The target is a DUF4375 domain-containing protein from Mycobacteriaceae, possibly a single domain of it.

Target sequence: MVTVVLSEQGKVITGWPDNSYGTAGERMDSRFSFLGTAHVELLNEILARRSPPLLERVRQADVISPSDAEEITTVISDEVIDNLDDDWEPTDYGQAVSAVLAQFNAARVNEWP

Starting minibinder sequence: SKKIEELFEFFGKRFIKAIEKRLKKNKKVNLDKASEEFVRLLEQYEPQVADDEEFEKFIKRFESKLKELKEAANA

All structures and effects on binding described here come from computational prediction, and none is measured.

## Step 1: positions 33 and 37

With p.Lys33Ala and p.Glu37Asp, the binder is predicted to bind worse than its parent, the starting design. In the parent, both residues lie against target Trp88, while Lys33 forms a salt bridge with target Glu89 and Glu37 touches target Leu84. The variant cannot be placed reliably. Shorter side chains may not reach this loop, and alanine cannot form the salt bridge.

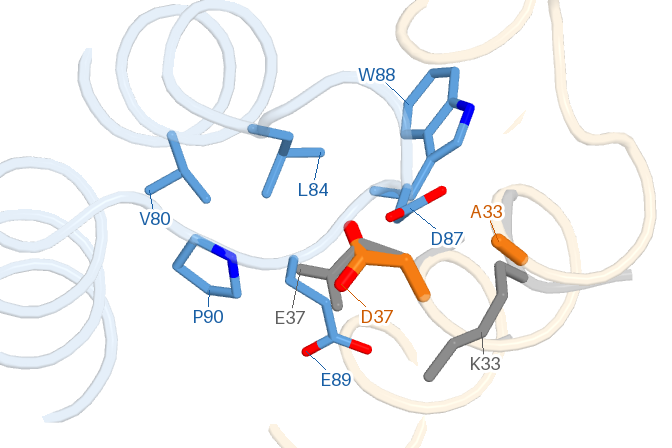
The edits p.Lys33Ala and p.Glu37Asp near target Leu84, Trp88 and Glu89, with old side chains gray, new ones orange and target residues blue. Each close-up shows one of several predicted models, with close polar atoms joined by dashes; the description keeps to bonds found in a majority of the models.

## Step 2: positions 14 and 22

The edits p.Arg14Asn and p.Arg22Tyr are predicted to weaken binding greatly. The parent's Arg14 pairs with target Asp78, and its Arg22 hydrogen-bonds to the backbone of target Leu84 and Asp85 while resting against Trp88. The variant's position is uncertain, but losing two positive charges beside an acidic surface is a plausible cause.

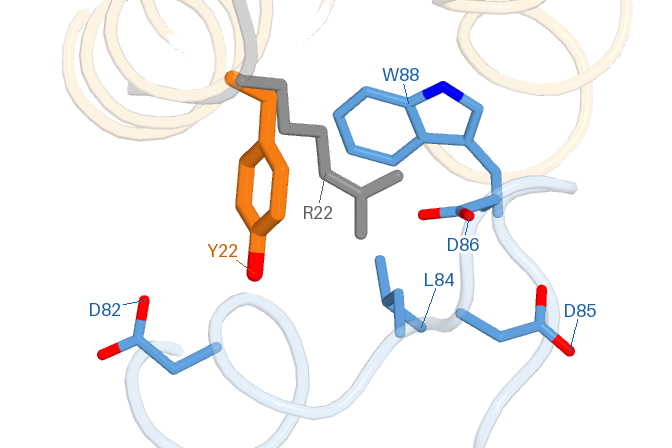
The edit p.Arg22Tyr, laid onto the parent's pose, near target Leu84, Asp85 and Trp88.

## Step 3: positions 22 and 44

Combining p.Arg22Leu with p.Gln44Asn gives a design predicted to bind far more weakly, with no dependable binding mode. Leucine's side chain cannot donate the hydrogen bonds that Arg22 offers the target loop. The parent's Gln44 bonds to target Asn105 through its own backbone, which asparagine could in principle also do.

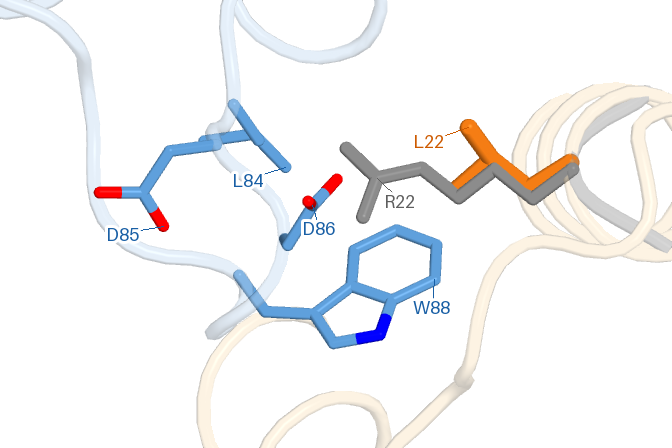
The edit p.Arg22Leu, laid onto the parent's pose, beside target Leu84, Asp85, Asp86 and Trp88.

## Step 4: positions 11 and 22

On introducing p.Phe11Tyr and p.Arg22Leu, predicted affinity decreases sharply. Tyrosine adds a hydroxyl to a ring that sits against target Ser77 in the parent, but the new contacts are unresolved. Three different pairs replacing Arg22 now share a large loss, suggesting that its hydrogen bonds help anchor the binder.

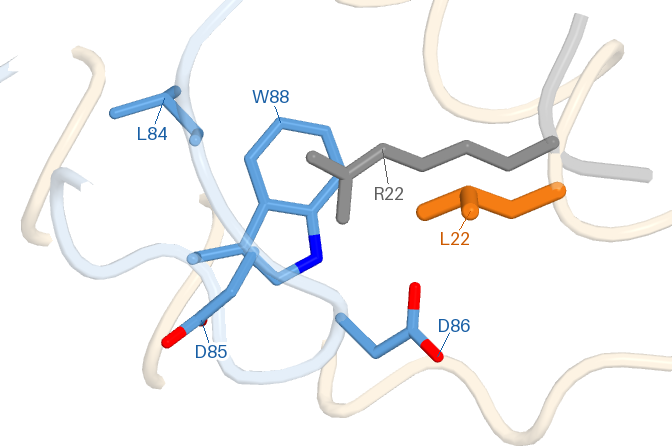
The edit p.Arg22Leu with target Leu84, Asp85, Asp86 and Trp88.

## Step 5: positions 15 and 47

The variant carrying p.Phe15Met and p.Pro47Phe is predicted to bind worse. The parent's Phe15 meets a hydrophobic patch formed by target Ile81, Leu84 and Trp88, whereas Pro47 only grazes target Val109. No trustworthy arrangement emerges for the variant. Flexible methionine may fill the patch less well, or replacing proline may alter the binder's third helix.

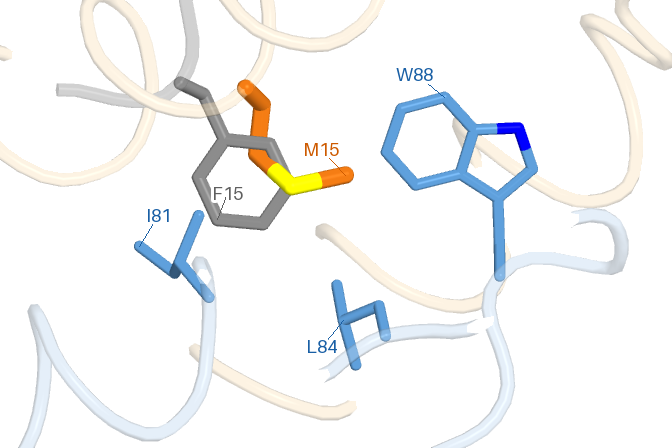
The edit p.Phe15Met beside target Ile81, Leu84 and Trp88.

## Step 6: positions 10 and 11

Together, p.Phe10Lys and p.Phe11Trp leave predicted affinity about unchanged. Binder Lys10 retains the phenylalanine's contact with target Thr74, adding a hydrogen bond to it and a salt bridge with target Glu70. Binder Trp11 covers Thr74 as well as Ser77. The added contacts bring no net benefit, and the starting design remains the parent.

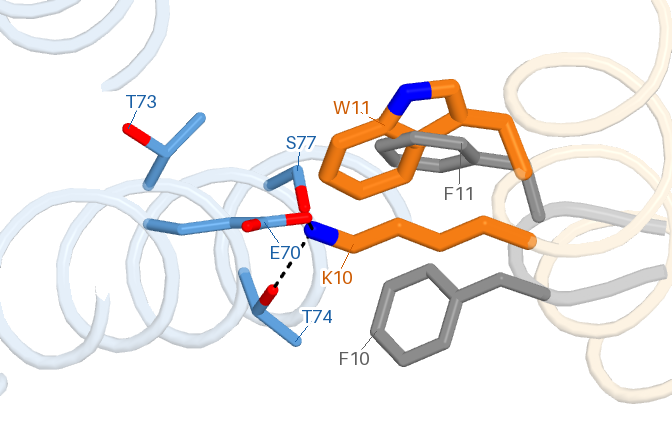
The edits p.Phe10Lys and p.Phe11Trp near target Glu70, Thr74 and Ser77.

## Step 7: positions 15 and 44

The pair p.Phe15Leu and p.Gln44Glu is predicted to weaken binding. Binder Leu15 still touches target Ile81 and Trp88 but no longer reaches Leu84. Binder Glu44 keeps the backbone bond to target Asn105, touches Leu101 and hydrogen-bonds to Ser98, as binder Arg40 now does. These gains may not offset poorer coverage of the hydrophobic patch, consistent with step 5.

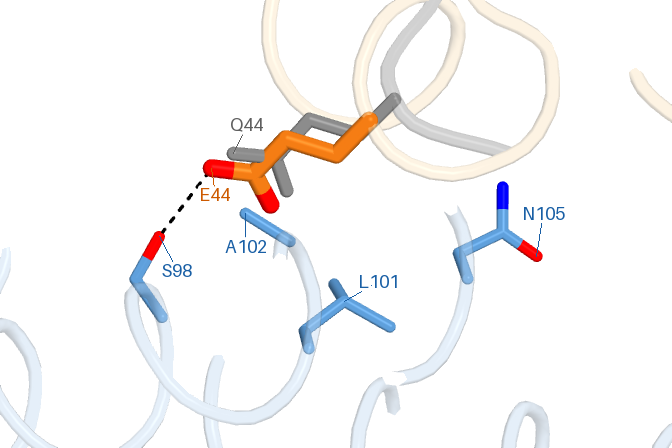
The edit p.Gln44Glu among target Ser98, Leu101, Ala102 and Asn105.

## Step 8: positions 34 and 45

With p.Ala34Val and p.Tyr45Gln, the design is predicted to bind better. Binder Val34 presents more hydrophobic surface than alanine to target Trp88. Where Tyr45 touched target Thr73 and made a backbone bond to Asn105, Gln45 lies along target Leu101 and Ala102, hydrogen-bonding to Asn105 and the Ala102 backbone. Either closer packing or the amide's hydrogen bonding could be responsible. Both edits are carried forward.

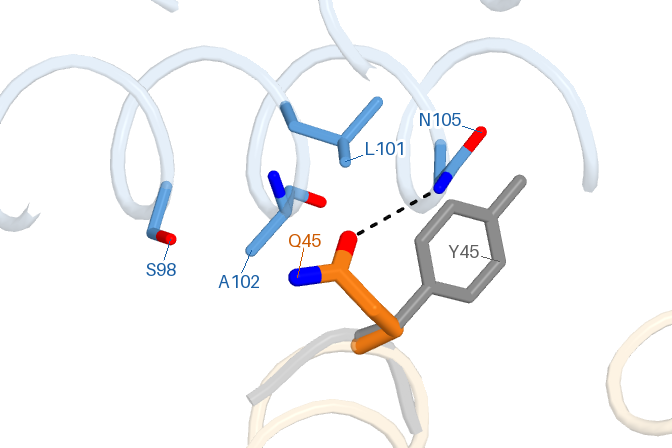
The edit p.Tyr45Gln, with the old binder laid onto the new pose, near target Leu101, Ala102 and Asn105.

## Step 9: positions 36 and 68

After p.Glu36Arg and p.Glu68Arg, predicted affinity increases. The parent's Glu36 makes no lasting contact, but Arg36 forms a salt bridge with target Glu89, and binder Lys33 switches from Glu89 to Asp87. Position 68 stays clear of the target before and after. Pairing with more of the acidic loop is a likely explanation, although the binder's more positive overall charge may contribute. This variant becomes the parent.

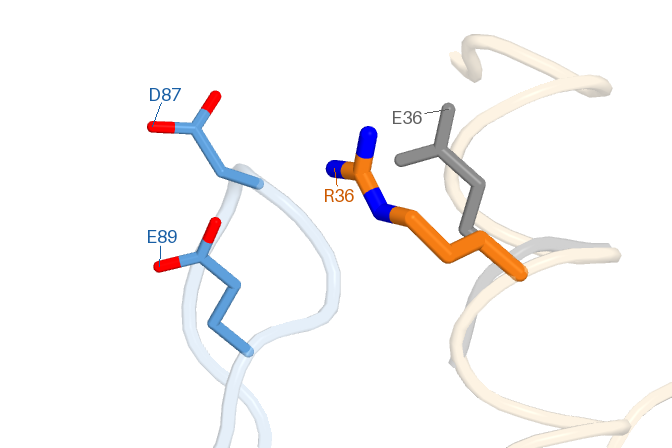
The edit p.Glu36Arg beside target Asp87 and Glu89.

## Step 10: positions 19 and 44

The edits p.Ile19Val and p.Gln44Tyr are predicted to strengthen binding. Binder Val19 preserves the contact with target Trp88. In this parent, Gln44 touches and hydrogen-bonds to target Ser98; Tyr44 gives up that bond and lies across Ser98 and Ala99, while binder Gln45 gains a bond to the Ser98 backbone. A flat ring may suit these small helix residues. Both edits are retained.

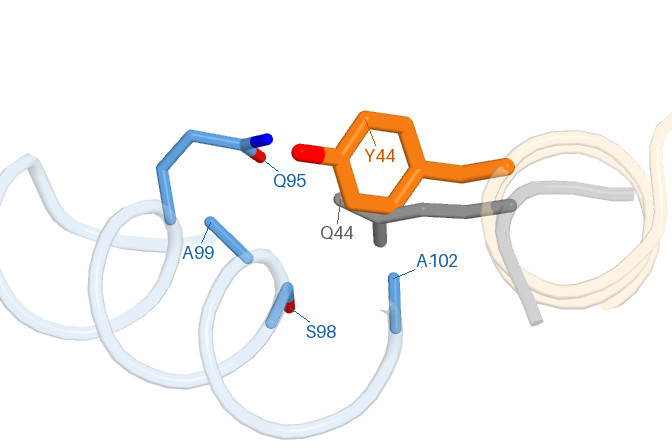
The edit p.Gln44Tyr near target Gln95, Ser98, Ala99 and Ala102.

## Step 11: positions 3 and 10

A design with p.Lys3Arg and p.Phe10His is predicted to bind much worse. The parent's Lys3 only brushes target Val109, whereas Arg3 approaches target Arg108, which may repel it. Binder His10 touches target Thr74 instead of Ser77, now the partner of Phe10. Binder Arg36 and Gln45 also lose their hydrogen bonds to the target backbone, at Asp87 and at Ser98 and Ala102 respectively.

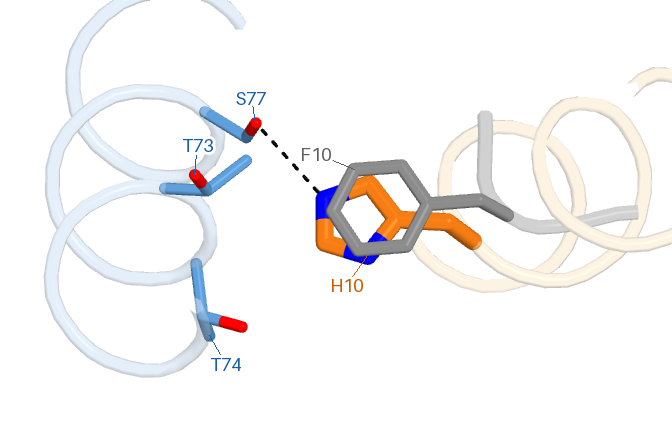
The edit p.Phe10His near target Thr73, Thr74 and Ser77.

## Step 12: positions 18 and 41

With p.Ala18Val and p.Leu41Val, predicted affinity decreases steeply. Binder Val18 still touches target Trp88, but position 41 moves from target Val80 to Ile81 and the binder shifts. Its Phe10 and Phe11 leave target Ser77 and Leu101 for Thr74, and Arg36 loses its backbone bond, though Lys3 pairs with target Glu70. Added bulk at 18 or shorter reach at 41 could unseat the helices.

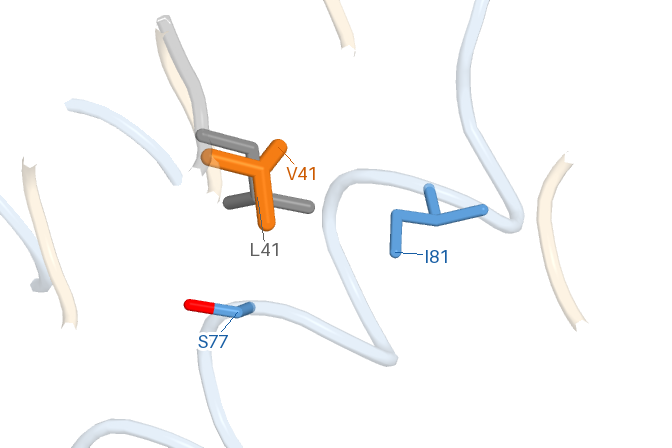
The edit p.Leu41Val, with the old binder laid onto the new pose, near target Ser77 and Ile81.

## Step 13: positions 3 and 49

The combination of p.Lys3Arg and p.Val49Ile is predicted to bind more weakly. Binder Arg3 skims target Val109 just as lysine does, and neither residue at 49 engages the target consistently. The contacts do not explain the loss.

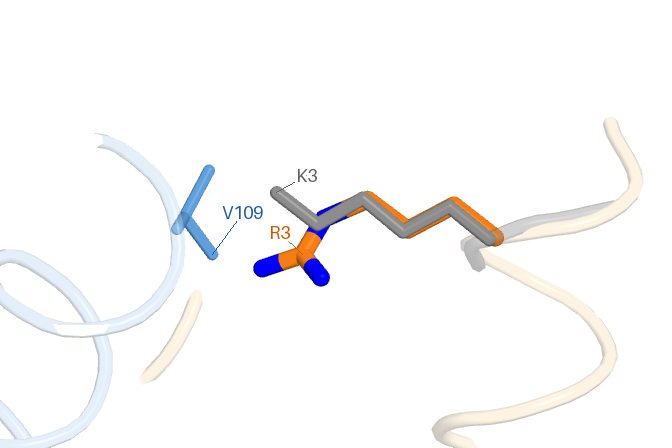
The edit p.Lys3Arg beside target Val109.

## Step 14: positions 30 and 44

Making p.Asn30Ser and p.Tyr44Leu is predicted to weaken binding substantially. Binder position 30 remains in marginal contact with target Trp88. Leu44 leaves the tyrosine's site on target Ser98 and Ala99 for Leu101 and Ala102, with a backbone bond to Asn105. Binder Gln45 loses its bonds to the target backbone, and Phe11 loses Leu101. Hydrophobicity alone seems insufficient at position 44.

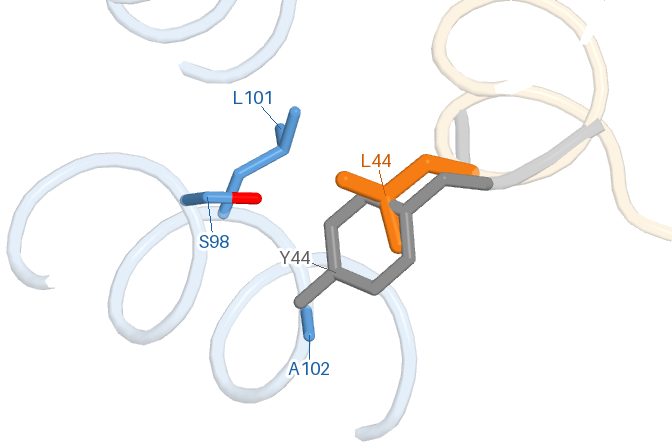
The edit p.Tyr44Leu, with the old binder laid onto the new pose, near target Ser98, Leu101 and Ala102.

## Step 15: positions 18 and 44

With p.Ala18Asn and p.Tyr44Asn, the binder is predicted to bind far worse. Its Asn18 stays against target Trp88 and adds a hydrogen bond to the Ile81 backbone. Its Asn44 moves to target Leu101 and makes a backbone bond to Asn105, while Arg36 and Gln45 lose their bonds to the target backbone. The resemblance to step 14 suggests that Tyr44 helps position Gln45.

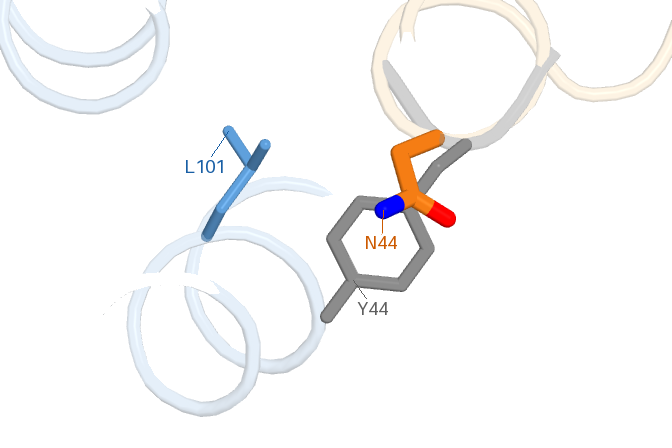
The edit p.Tyr44Asn, with the old binder laid onto the new pose, beside target Leu101.

## Step 16: positions 18 and 34

The variant with p.Ala18Val and p.Val34Leu is predicted to bind much more weakly. Both larger residues touch target Trp88, but binder Lys33 no longer does, and Phe10 and Phe11 slip to target Thr74 and Ser77. Every variant enlarging Ala18 shows a large predicted loss, so space beside Trp88 may be limited.

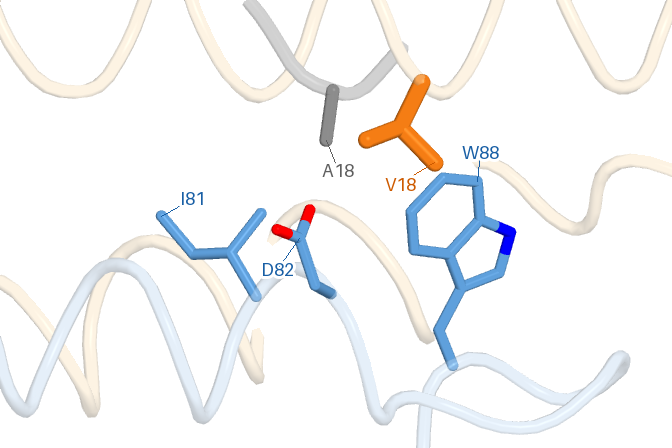
The edit p.Ala18Val near target Ile81, Asp82 and Trp88.

## Step 17: positions 14 and 37

Following p.Arg14His and p.Glu37Phe, predicted affinity decreases markedly. Binder His14 touches target Thr74, Ser77 and Ile81, but replaces the Asp78 salt bridge with a hydrogen bond. Binder Phe37 keeps target Leu84 and trades Trp88 for Val80 and Pro90. Although binder Arg40 pairs with target Glu89, Phe15 loses Leu84 and Lys33 loses Trp88. The new contacts apparently do not compensate for those displaced.

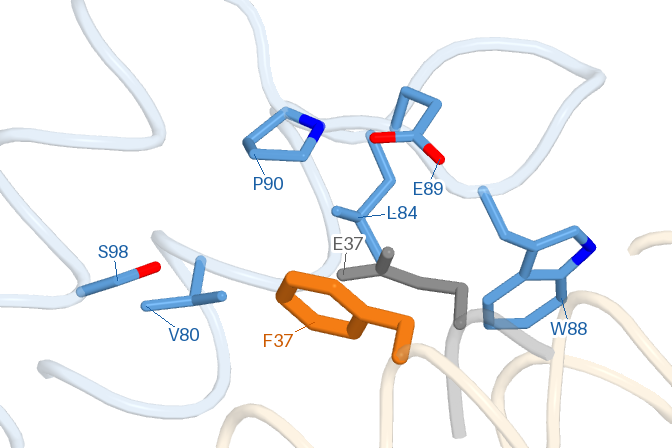
The edit p.Glu37Phe among target Val80, Leu84, Trp88 and Pro90.

## Step 18: positions 10 and 27

The edits p.Phe10Leu and p.Lys27Met are predicted to weaken binding considerably. Binder Leu10 keeps target Ser77 and adds Thr74, but neutral Met27 loses the lysine's salt bridge with target Asp86. Binder Lys33 also detaches from target Asp87 and Trp88, and Arg36 loses its backbone bond. A looser hold on the acidic loop may account for the result.

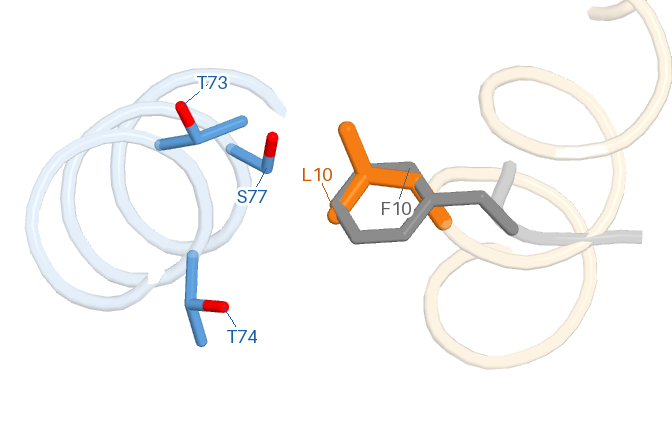
The edit p.Phe10Leu near target Thr73, Thr74 and Ser77.

## Final design and target preferences

The best design comes from step 10 and carries p.Ile19Val, p.Ala34Val, p.Glu36Arg, p.Gln44Tyr, p.Tyr45Gln and p.Glu68Arg. It is predicted to bind far more tightly than the starting design, with a confidently modelled interface.

Final sequence: SKKIEELFEFFGKRFIKAVEKRLKKNKKVNLDKVSREFVRLLEYQEPQVADDEEFEKFIKRFESKLKRLKEAANA

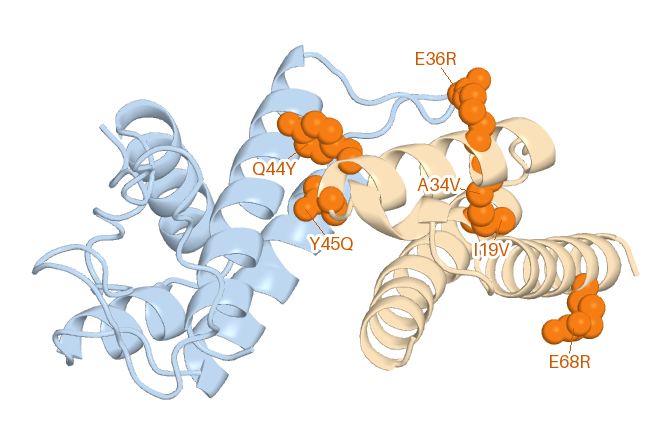
The final complex, with the target pale blue, the binder pale orange and side chains that differ from the start as orange spheres.

Because every step pairs two edits, the roles of individual positions remain inferences. The predictions favor a close hydrophobic enclosure of target Trp88, with small Ala18, valines at binder positions 19, 29 and 34, and aromatic Phe15 extending to target Ile81 and Leu84. The long side chain of binder Glu37 lines the same patch, and Leu41 meets target Val80.

Around this core, they favor long, positive binder side chains: Arg14 for target Asp78, Lys27 for Asp86, Lys33 for Asp87, Arg36 for Glu89, and Arg22 for the backbone of Leu84 and Asp85. Along the target helix from Ser98 to Ala102, they favor a flat ring at binder position 44 beside a hydrogen-bonding glutamine at 45. Binder Phe10 and Phe11 cover target Ser77 and Leu101, although a lysine and tryptophan pair is tolerated in the starting design.

The predictions argue against enlarging binder Ala18, replacing the rings of Phe15 or Tyr44, and removing positive charges that face the acidic residues, especially Arg22. New contacts seem to offer little when they displace those around the target's Trp88 loop.